The target, a cold-shock domain (CSD) protein from Lentilactobacillus: MLYGTIKTYNAKNGFGFIDQDEGDTLFFFKNAFHEEDYRRIQPGAKVSFVVVEGQKGPQAAKGQIVDD

The starting antibody Fv: VH: QVQLVQSGAEVKKPGSSVKVSCKASGYGFSRLLISWVRQAPGQGLEYLGYIIVILDYANYNEKFKGRVTITADKSTSTAYMELSSLRSEDTAVYYCARHHVMLPRGDNSEVWGQGTMVTVSS VL: DVVMTQSPLSLPVTLGQPASISCRSSQSLQSSAGFISLNWFQQRPGQSPRRLIYKGSNRASGVPDRFSGSGSGTDFTLKISRVEAEDVGVYYCMQDAQDIATFGQGTKLEIK

Modelled complex:
């Protein structure tokens, strides 16, 4: 389980960047999160996630908004 | 490992356009965010904009909005930057680069093209 | 727009001596979570730029430990503890706190 903070989020196009607690900035698509959480994806939100292998390579998955 | 190889130097007249190519070798072109940066003689680096290849989404520095177009061709693994209505102030070396670490695994290193000199002769 | 201002613009240094380059931003580059969106780049003569420092103080892979970054808010510093001949070039700070990055004017480091 990896942790970070949303740095930027483009809601119109469904992508953003995460400042990881450790490591460089990580790209994400909004579909890494559940649809009910889409409105909570905003700069400053704390998140957890894992990385999965897809046809297009590794990407963030199982994104969760972490309260506190 | 991704490498970025750019097209060769160009000499252009004021009012014309230039299109610089940036061919990515290696794996994962559609996952890249490709940025374009220029450097005029005796001046610093200036960010033009970027494209997220898989989304076909480009965004531009407001200073160049309306004159710059950034595109990608997945079939050739090539990104393009086109600058129109050229002026002498556009004389610069133009670089493509991958600046951001996109993923925790794989090739996350920053990669720059070799640069393309564009000279606008008045 | 975030304006990045470097000083000095020209920095002659004796081999083996320390060098220090300052960068100031027109807006804070520190997030509410404490992350710093400030990078340092080196451009050797005839070469493409290379990132040295990310997130204010983290060295990129392969960067010698004589390079260090520090600072917070709007004031940042790149230091070279002992300048070597290979360090000749132009150094740029860059903010990526916003969608479109901006660079400082550059500092030309020369051996005198």
């Amino acid at each position: 389980m990896l942790y970070g903070t949303i740095k930027t989020y483009n809601a119109k196009n469904g992508f953003g960047f995460i400042d990881q607690d450790e490591g460089d900035t990580l790209f994400f698509f909004k579909n890494a999160f559940h649809e009910e959480d889409y409105r909570r994806i905003q700069p400053g939100a704390k998140v957890s996630f894992v990385v999965v292998e897809g046809q297009k390579g590794p990407q963030a998955a199982k994104g969760q908004i972490v309260d506190d | 490992q991704v490498q970025l190889v750019q097209s060769g130097a160009e000499v252009k007249k004021p009012g014309s356009s230039v299109k610089v190519s940036c061919k990515a070798s290696g794996y994962g072109f559609s996952r890249l965010l490709i940025s374009w940066v220029r450097q005029a003689p005796g001046q610093g680096l200036e960010y033009l904009g970027y494209i997220i290849v898989i989304l076909d989404y480009a965004n531009y520095n407001e200073k160049f909005k309306g004159r710059v177009t950034i595109t990608a061709d997945k079939s050739t693994s090539t990104a393009y930057m086109e600058l129109s209505s050229l002026r002498s102030e556009d004389t610069a070396v133009y670089y493509c680069a991958r600046h951001h670490v996109m993923l925790p695994r794989g090739d996350n290193s920053e990669v720059w093209g070799q640069g393309t000199m564009v000279t606008v002769s008045s | 727009d975030v304006v990045m201002t470097q000083s000095p613009l020209s920095l002659p240094v004796t081999l083996g001596q320390p060098a220090s380059i300052s960068c100031r931003s027109s807006q804070s580059l520190q997030s509410s979570a404490g992350f710093i969106s400030l990078n340092w780049f080196q451009q050797r003569p005839g070469q493409s730029p290379r990132r040295l420092i990310y997130k204010g103080s983290n060295r990129a892979s392969g960067v010698p430990d004589r390079f260090s970054g520090s600072g917070s808010g709007t004031d940042f510093t790149l230091k070279i503890s002992r300048v070597e001949a290979e360090d000749v070039g132009v150094y740029y700070c860059m903010q990526d706190a916003q969608d479109i990055a901006t660079f400082g004017q550059g500092t030309k480091l020369e051996i005198k």

The site lies on the target's strands and adjoining loops. It includes an aromatic patch (Phe15, Phe17, Phe27, Phe29), other nonpolar residues (Leu2, Leu26, Val51, Pro58), Lys7, and an acidic stretch from Asp19 to Thr25. Numbering runs sequentially along each chain. All structures and binding outcomes here come from computed models of the complex, not from measurement. Each variant is compared with the reference, meaning the best design so far.

The first variant changes light serine 37 to glycine in CDR-L1. The starting design has no reliable placement on the target, so its residues have no contacts to report. The variant is expected to be a weaker binder. It cannot be placed either, which leaves the cause open.

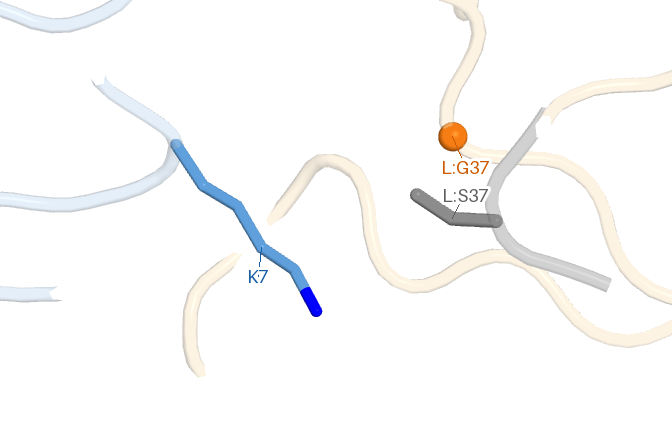
Light serine 37 to glycine near target Lys7, with the old side chain gray, the new residue orange and the target blue. Here and below, any dashes link polar atoms that lie close in one sampled model; the text follows the consensus of the predictions, so the two can differ.

Next comes light aspartate 96 to glycine, removing a negative charge from CDR-L3. Predicted binding is again weaker, with no dependable complex to explain why.

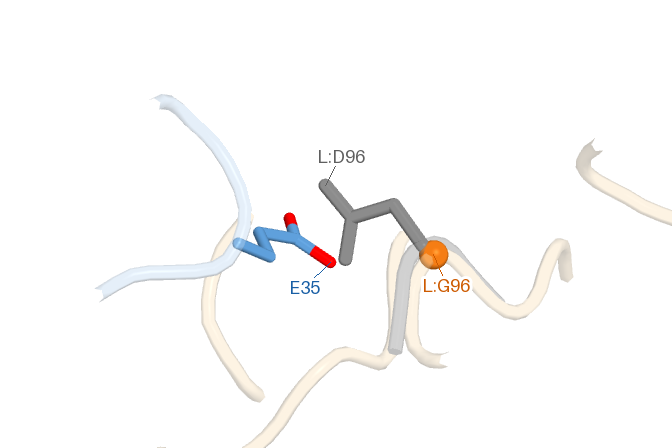
Light aspartate 96 to glycine near target Glu35, with the old binder laid onto the new pose.

Heavy isoleucine 54 to valine shortens a CDR-H2 side chain by one carbon. This variant is expected to bind about as well as the reference, and is not kept. Heavy Val54 makes no consistent contact with the target.

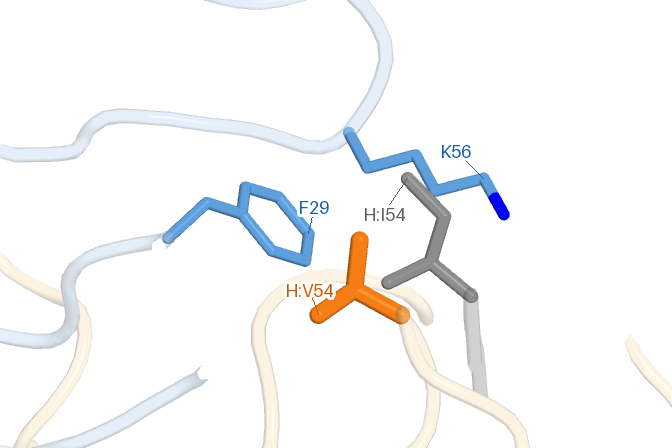
Heavy isoleucine 54 to valine, with target Phe29 and Lys56.

Another variant combines heavy isoleucine 52 to leucine, leucine 55 to glutamine and tyrosine 57 to aspartate in CDR-H2 with light alanine 33 to glycine in CDR-L1. A weaker binder is expected. Its placement is uncertain, so it is only a guess that a more polar CDR-H2 suits this target less well.

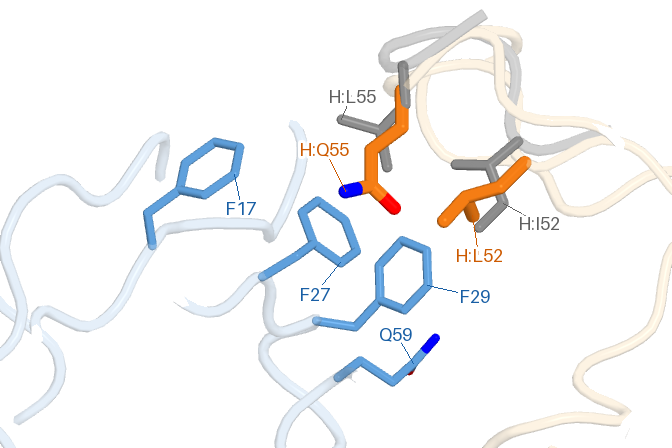
Heavy leucine 55 to glutamine and isoleucine 52 to leucine near target Phe17, Phe27 and Phe29, with the old binder laid onto the new pose.

Heavy methionine 102 to leucine in CDR-H3 is paired with light lysine 55 to asparagine in CDR-L2, shortening two flexible side chains and removing a charge. The pair is expected to weaken binding, and there are no trustworthy contacts to say which mutation matters.

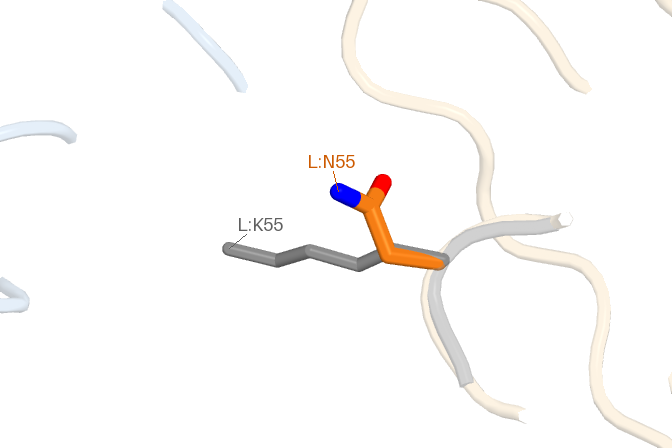
Light lysine 55 to asparagine, with the old binder laid onto the new pose and no target residue close enough to draw.

Light tyrosine 54 to arginine, in the framework, and light lysine 55 to threonine together remove a ring and shift a positive charge by one position. This too is expected to be a weaker binder, and the modelled complex remains too uncertain to interpret.

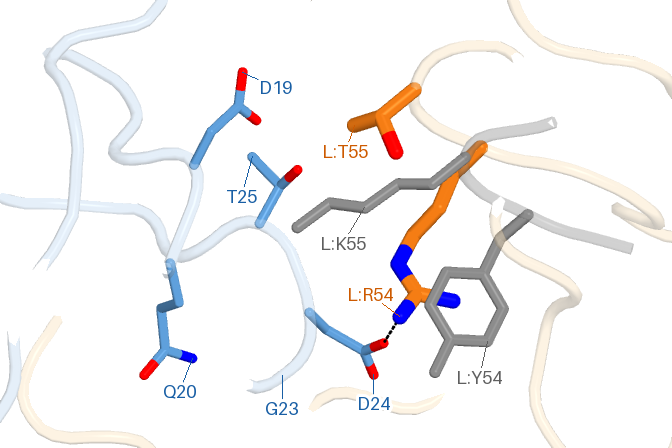
Light tyrosine 54 to arginine and lysine 55 to threonine, with target Asp19, Gln20, Gly23, Asp24 and Thr25.

Heavy histidine 99 to arginine puts a longer, positively charged side chain into CDR-H3 of the starting design. The result is expected to be a much stronger binder and becomes the reference. The antibody now has a defined placement, with heavy Arg99 just brushing target Asp24 and Thr25. Attraction to the acidic loop is a plausible reason, although such light contact does not fully explain so large a gain.

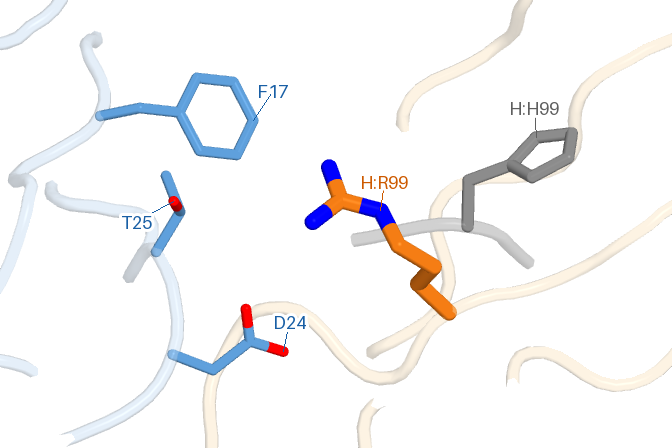
Heavy histidine 99 to arginine, with target Phe17, Asp24 and Thr25.

On that background come heavy leucine 33 to tryptophan in CDR-H1, isoleucine 54 to tyrosine in CDR-H2, and methionine 102 to isoleucine and proline 104 to leucine in CDR-H3. In the reference, heavy Leu33 grazes target Phe17, while heavy Ile54 and Met102 both rest on target Phe27 and Phe29, the isoleucine also reaching Lys56. Heavy Pro104 sits against target Leu2, Leu26 and Val51, and its backbone hydrogen-bonds to Gln20. The variant is expected to be a far weaker binder. It loses its defined placement, perhaps because bulkier residues crowd the aromatic patch, but no single mutation can be blamed.

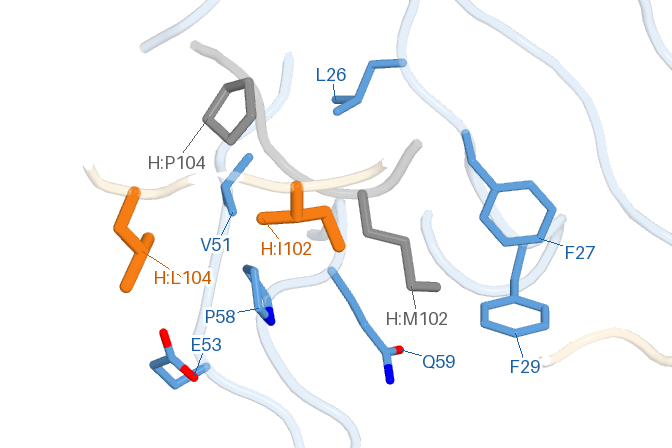
Heavy methionine 102 to isoleucine and proline 104 to leucine near target Leu26, Phe27, Phe29 and Val51, with the variant laid onto the earlier pose.

Heavy arginine 31 to glutamine alters a CDR-H1 residue that lies against target Pro58. A stronger binder is expected, and the mutation is carried forward. Heavy Gln31 touches the same proline, so the contacts do not explain the gain. Removing a positive charge near target Lys56 may help.

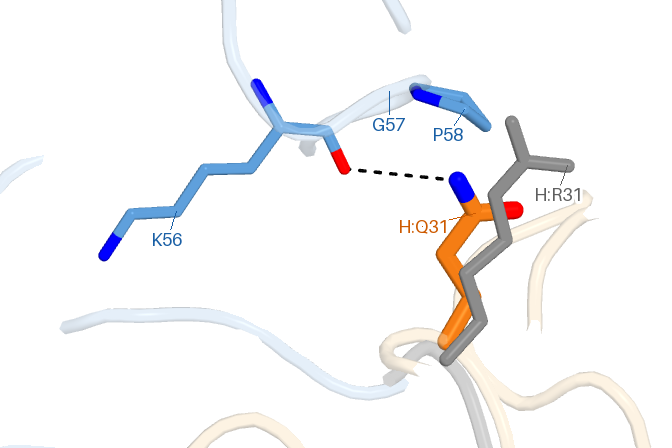
Heavy arginine 31 to glutamine, with target Lys56, Gly57 and Pro58.

The next variant has heavy leucine 33 to histidine and valine 101 to leucine, plus light phenylalanine 35 to asparagine and lysine 55 to threonine. Both heavy residues touch target Phe17, and Val101, in CDR-H3, also meets target Phe27 through packing and a hydrogen bond between backbones. Light Phe35, in CDR-L1, covers target Thr5 and Asp19 through Asp21, while light Lys55 hydrogen-bonds to the backbone of target Gln20 and Gly23.

Binding is expected to be much weaker. Heavy His33 contacts target Phe17 and Phe27, but heavy Leu101 has no stable partner. Light Asn35 keeps only target Asp19, and light Thr55 merely skims target Gly23 and Asp24. Elsewhere, heavy Gln31 leaves target Pro58, heavy Ile54 leaves target Phe27, and light Arg51 loses a salt bridge to target Asp24. The combination seems to loosen both the aromatic and the acidic side of the interface.

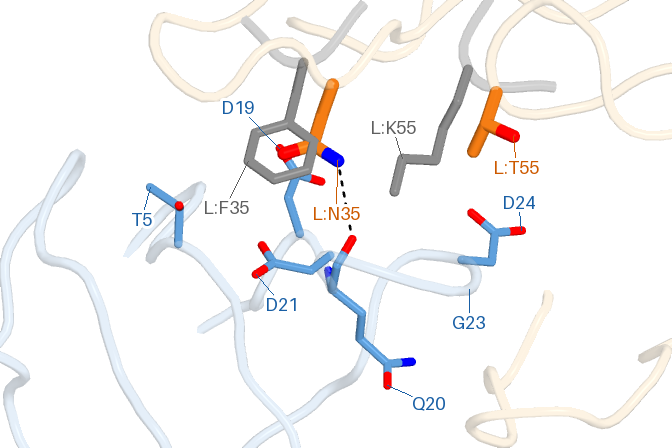
Light phenylalanine 35 to asparagine and lysine 55 to threonine, with target Thr5, Asp19, Gln20, Asp21, Gly23 and Asp24.

Heavy aspartate 56 to serine, in CDR-H2, comes with light aspartate 96 to glutamine. The heavy aspartate has no lasting target contact, and the light one hydrogen-bonds through its backbone to target Lys7. This variant is expected to be a stronger binder and takes over as the reference. Contacts at both positions are unchanged. Shedding negative charge may ease the approach to an acidic target, though the two contributions cannot be separated.

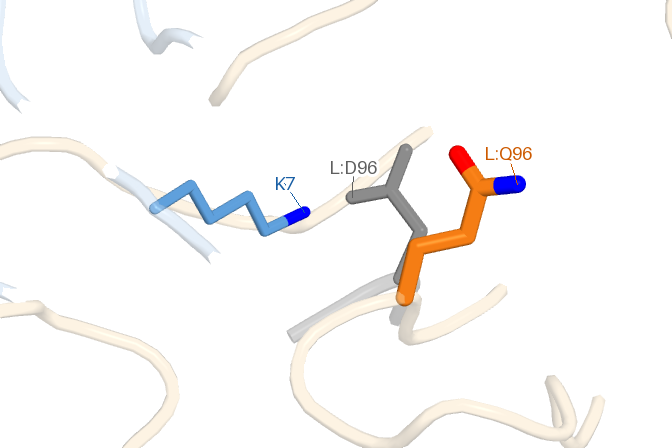
Light aspartate 96 to glutamine, with target Lys7.

Heavy leucine 103 to tyrosine replaces a CDR-H3 residue that leans on target Pro58. The prediction is for a much weaker binder. The tyrosine still reaches that proline, but heavy Arg99 loses its packing and salt bridge with target Asp24 and its hydrogen bond to Thr25. The larger ring probably shifts the loop, so that the cost appears several residues away.

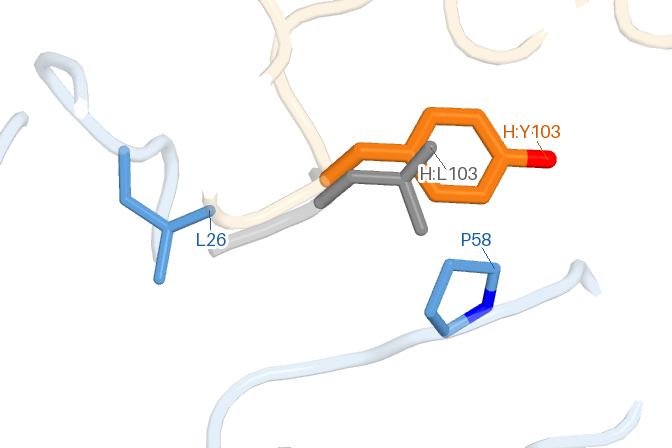
Heavy leucine 103 to tyrosine, with target Leu26 and Pro58.

Now take heavy leucine 55 to isoleucine, methionine 102 to phenylalanine and proline 104 to arginine, with light serine 37 to tyrosine. Heavy Leu55 lies on target Phe15, Phe27 and Phe29, heavy Met102 on target Phe27 and Pro58, and heavy Pro104 on target Leu2 and Val51, with its backbone bonded to Gln20. Light Ser37 hydrogen-bonds to target Lys7.

Expected binding is essentially unchanged, so the reference stays. Heavy Ile55 keeps the same partners, heavy Phe102 adds target Phe29 and Gln59, and heavy Arg104 adds hydrogen bonds to target Gln20, Glu22 and Asp24. Light Tyr37 contacts target Lys7 and Asp19. However, heavy Arg99 loses its hold on target Asp24 and Thr25, and heavy Asp107 gains a backbone bond to that aspartate while bringing a like charge close. The gains and losses may simply cancel.

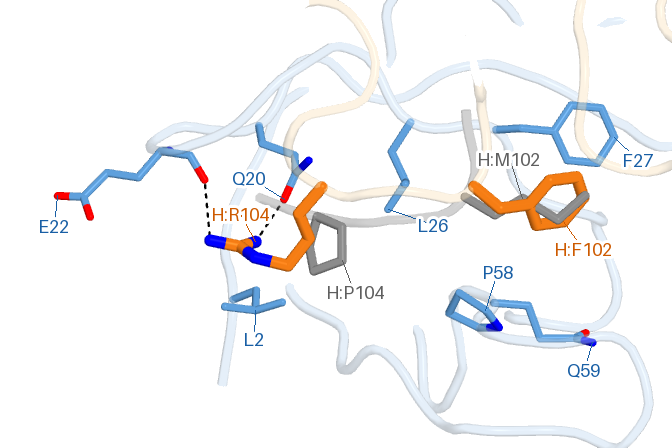
Heavy proline 104 to arginine and methionine 102 to phenylalanine, with target Leu2, Gln20, Glu22, Phe27, Pro58 and Gln59.

Another combination is heavy leucine 55 to valine, valine 101 to isoleucine and aspartate 107 to lysine, with light glutamine 96 to aspartate. Heavy Leu55 and Val101 sit on the aromatic patch, heavy Asp107 in CDR-H3 has no regular partner, and the backbone of light Gln96 bonds to target Lys7.

This is expected to be a stronger binder, and all four mutations are kept. Contacts at the mutated positions stay the same, but CDR-H3 adjusts. The backbones of heavy Leu103 and Arg105 replace that of Pro104 in bonding to target Gln20, and heavy Arg105 settles against target Leu2. Heavy Leu103 leaves target Pro58, and heavy Arg99 gives up a hydrogen bond to target Thr25. The charge reversal could suit the acidic loop, or the resized aliphatic residues could seat better.

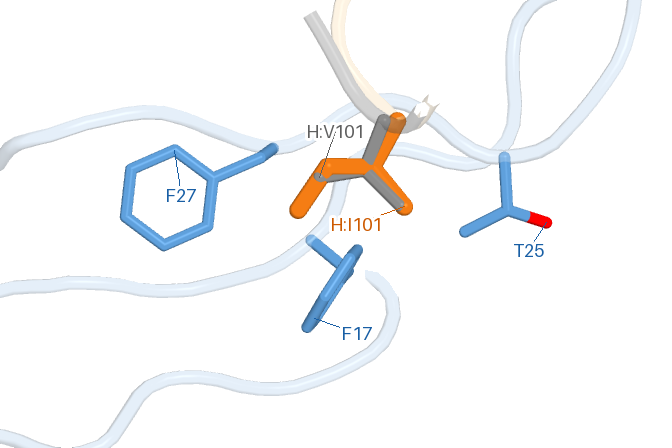
Heavy valine 101 to isoleucine, with target Phe17, Thr25 and Phe27.

Heavy tyrosine 57 to phenylalanine is paired with heavy methionine 102 to tryptophan. The tyrosine rests on target Phe15, and the methionine on target Phe27 and Pro58. A far weaker binder is expected. Heavy Phe57 keeps its partner, and heavy Trp102 spreads onto target Leu26, Gln59 and Ala60 and bonds to the Pro58 backbone. Yet heavy Arg99 loses its salt bridge to target Asp24, heavy Leu103 its bond to target Gln20, and heavy Gln31 its contact with target Pro58. The bulky indole may displace the loop, though the missing tyrosine hydroxyl could also matter.

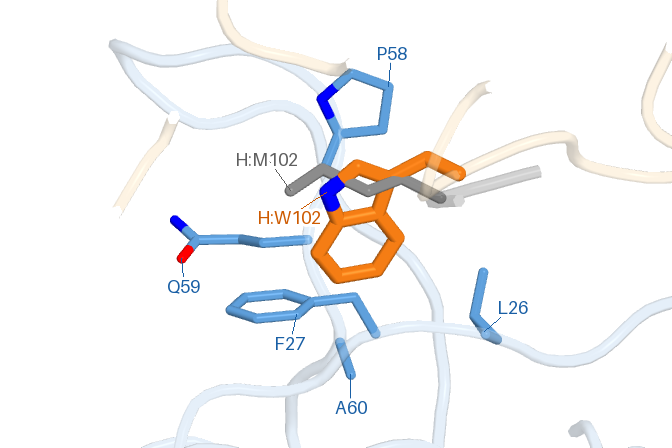
Heavy methionine 102 to tryptophan, with target Leu26, Phe27, Pro58, Gln59 and Ala60.

The best design overall carries heavy Gln31, Val55, Ser56, Arg99, Ile101 and Lys107, with the light chain back at its starting sequence. Its interface is modelled with confidence, and it is expected to be a much stronger binder than the start.

Its sequence: VH: QVQLVQSGAEVKKPGSSVKVSCKASGYGFSQLLISWVRQAPGQGLEYLGYIIVIVSYANYNEKFKGRVTITADKSTSTAYMELSSLRSEDTAVYYCARRHIMLPRGKNSEVWGQGTMVTVSS VL: DVVMTQSPLSLPVTLGQPASISCRSSQSLQSSAGFISLNWFQQRPGQSPRRLIYKGSNRASGVPDRFSGSGSGTDFTLKISRVEAEDVGVYYCMQDAQDIATFGQGTKLEIK

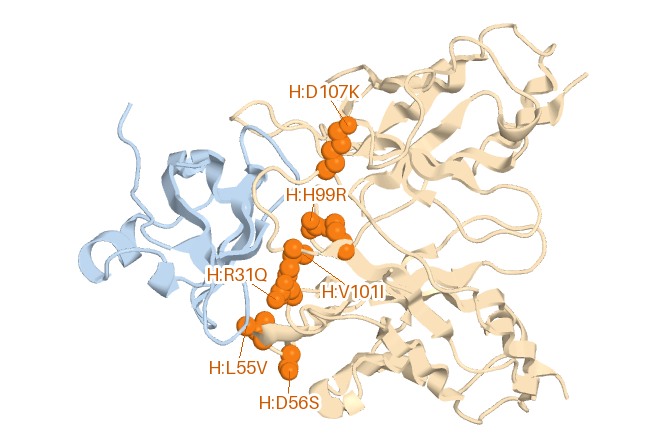
The final complex, with the target pale blue, the binder pale orange and side chains that differ from the start as orange spheres.

For this target, the predictions favor moderately sized hydrophobic side chains over the phenylalanine patch: heavy Ile52, Ile54, Val55, Ile101 and Met102, with heavy Tyr57 on target Phe15. Nearby, heavy Pro104 covers target Leu2 and Val51, and glutamine is preferred to arginine at heavy 31, beside target Pro58.

Along the acidic stretch, they favor positive charge and hydrogen bonds. Heavy Arg99, paired with target Asp24, has the clearest support from a single mutation. Heavy Arg105 forms a salt bridge with target Glu22, light Lys55 bonds to the target backbone, and light Phe35 lies over target Asp19 through Asp21.

The predictions disfavor glycine at light 37 or 96 and tyrosine at heavy 103. Combinations that remove light Lys55 or put tryptophan at heavy 102 also fare poorly. Be wary of extra bulk in CDR-H3: no variant that breaks the salt bridge between heavy Arg99 and target Asp24 is expected to be a stronger binder, whatever new contacts it makes.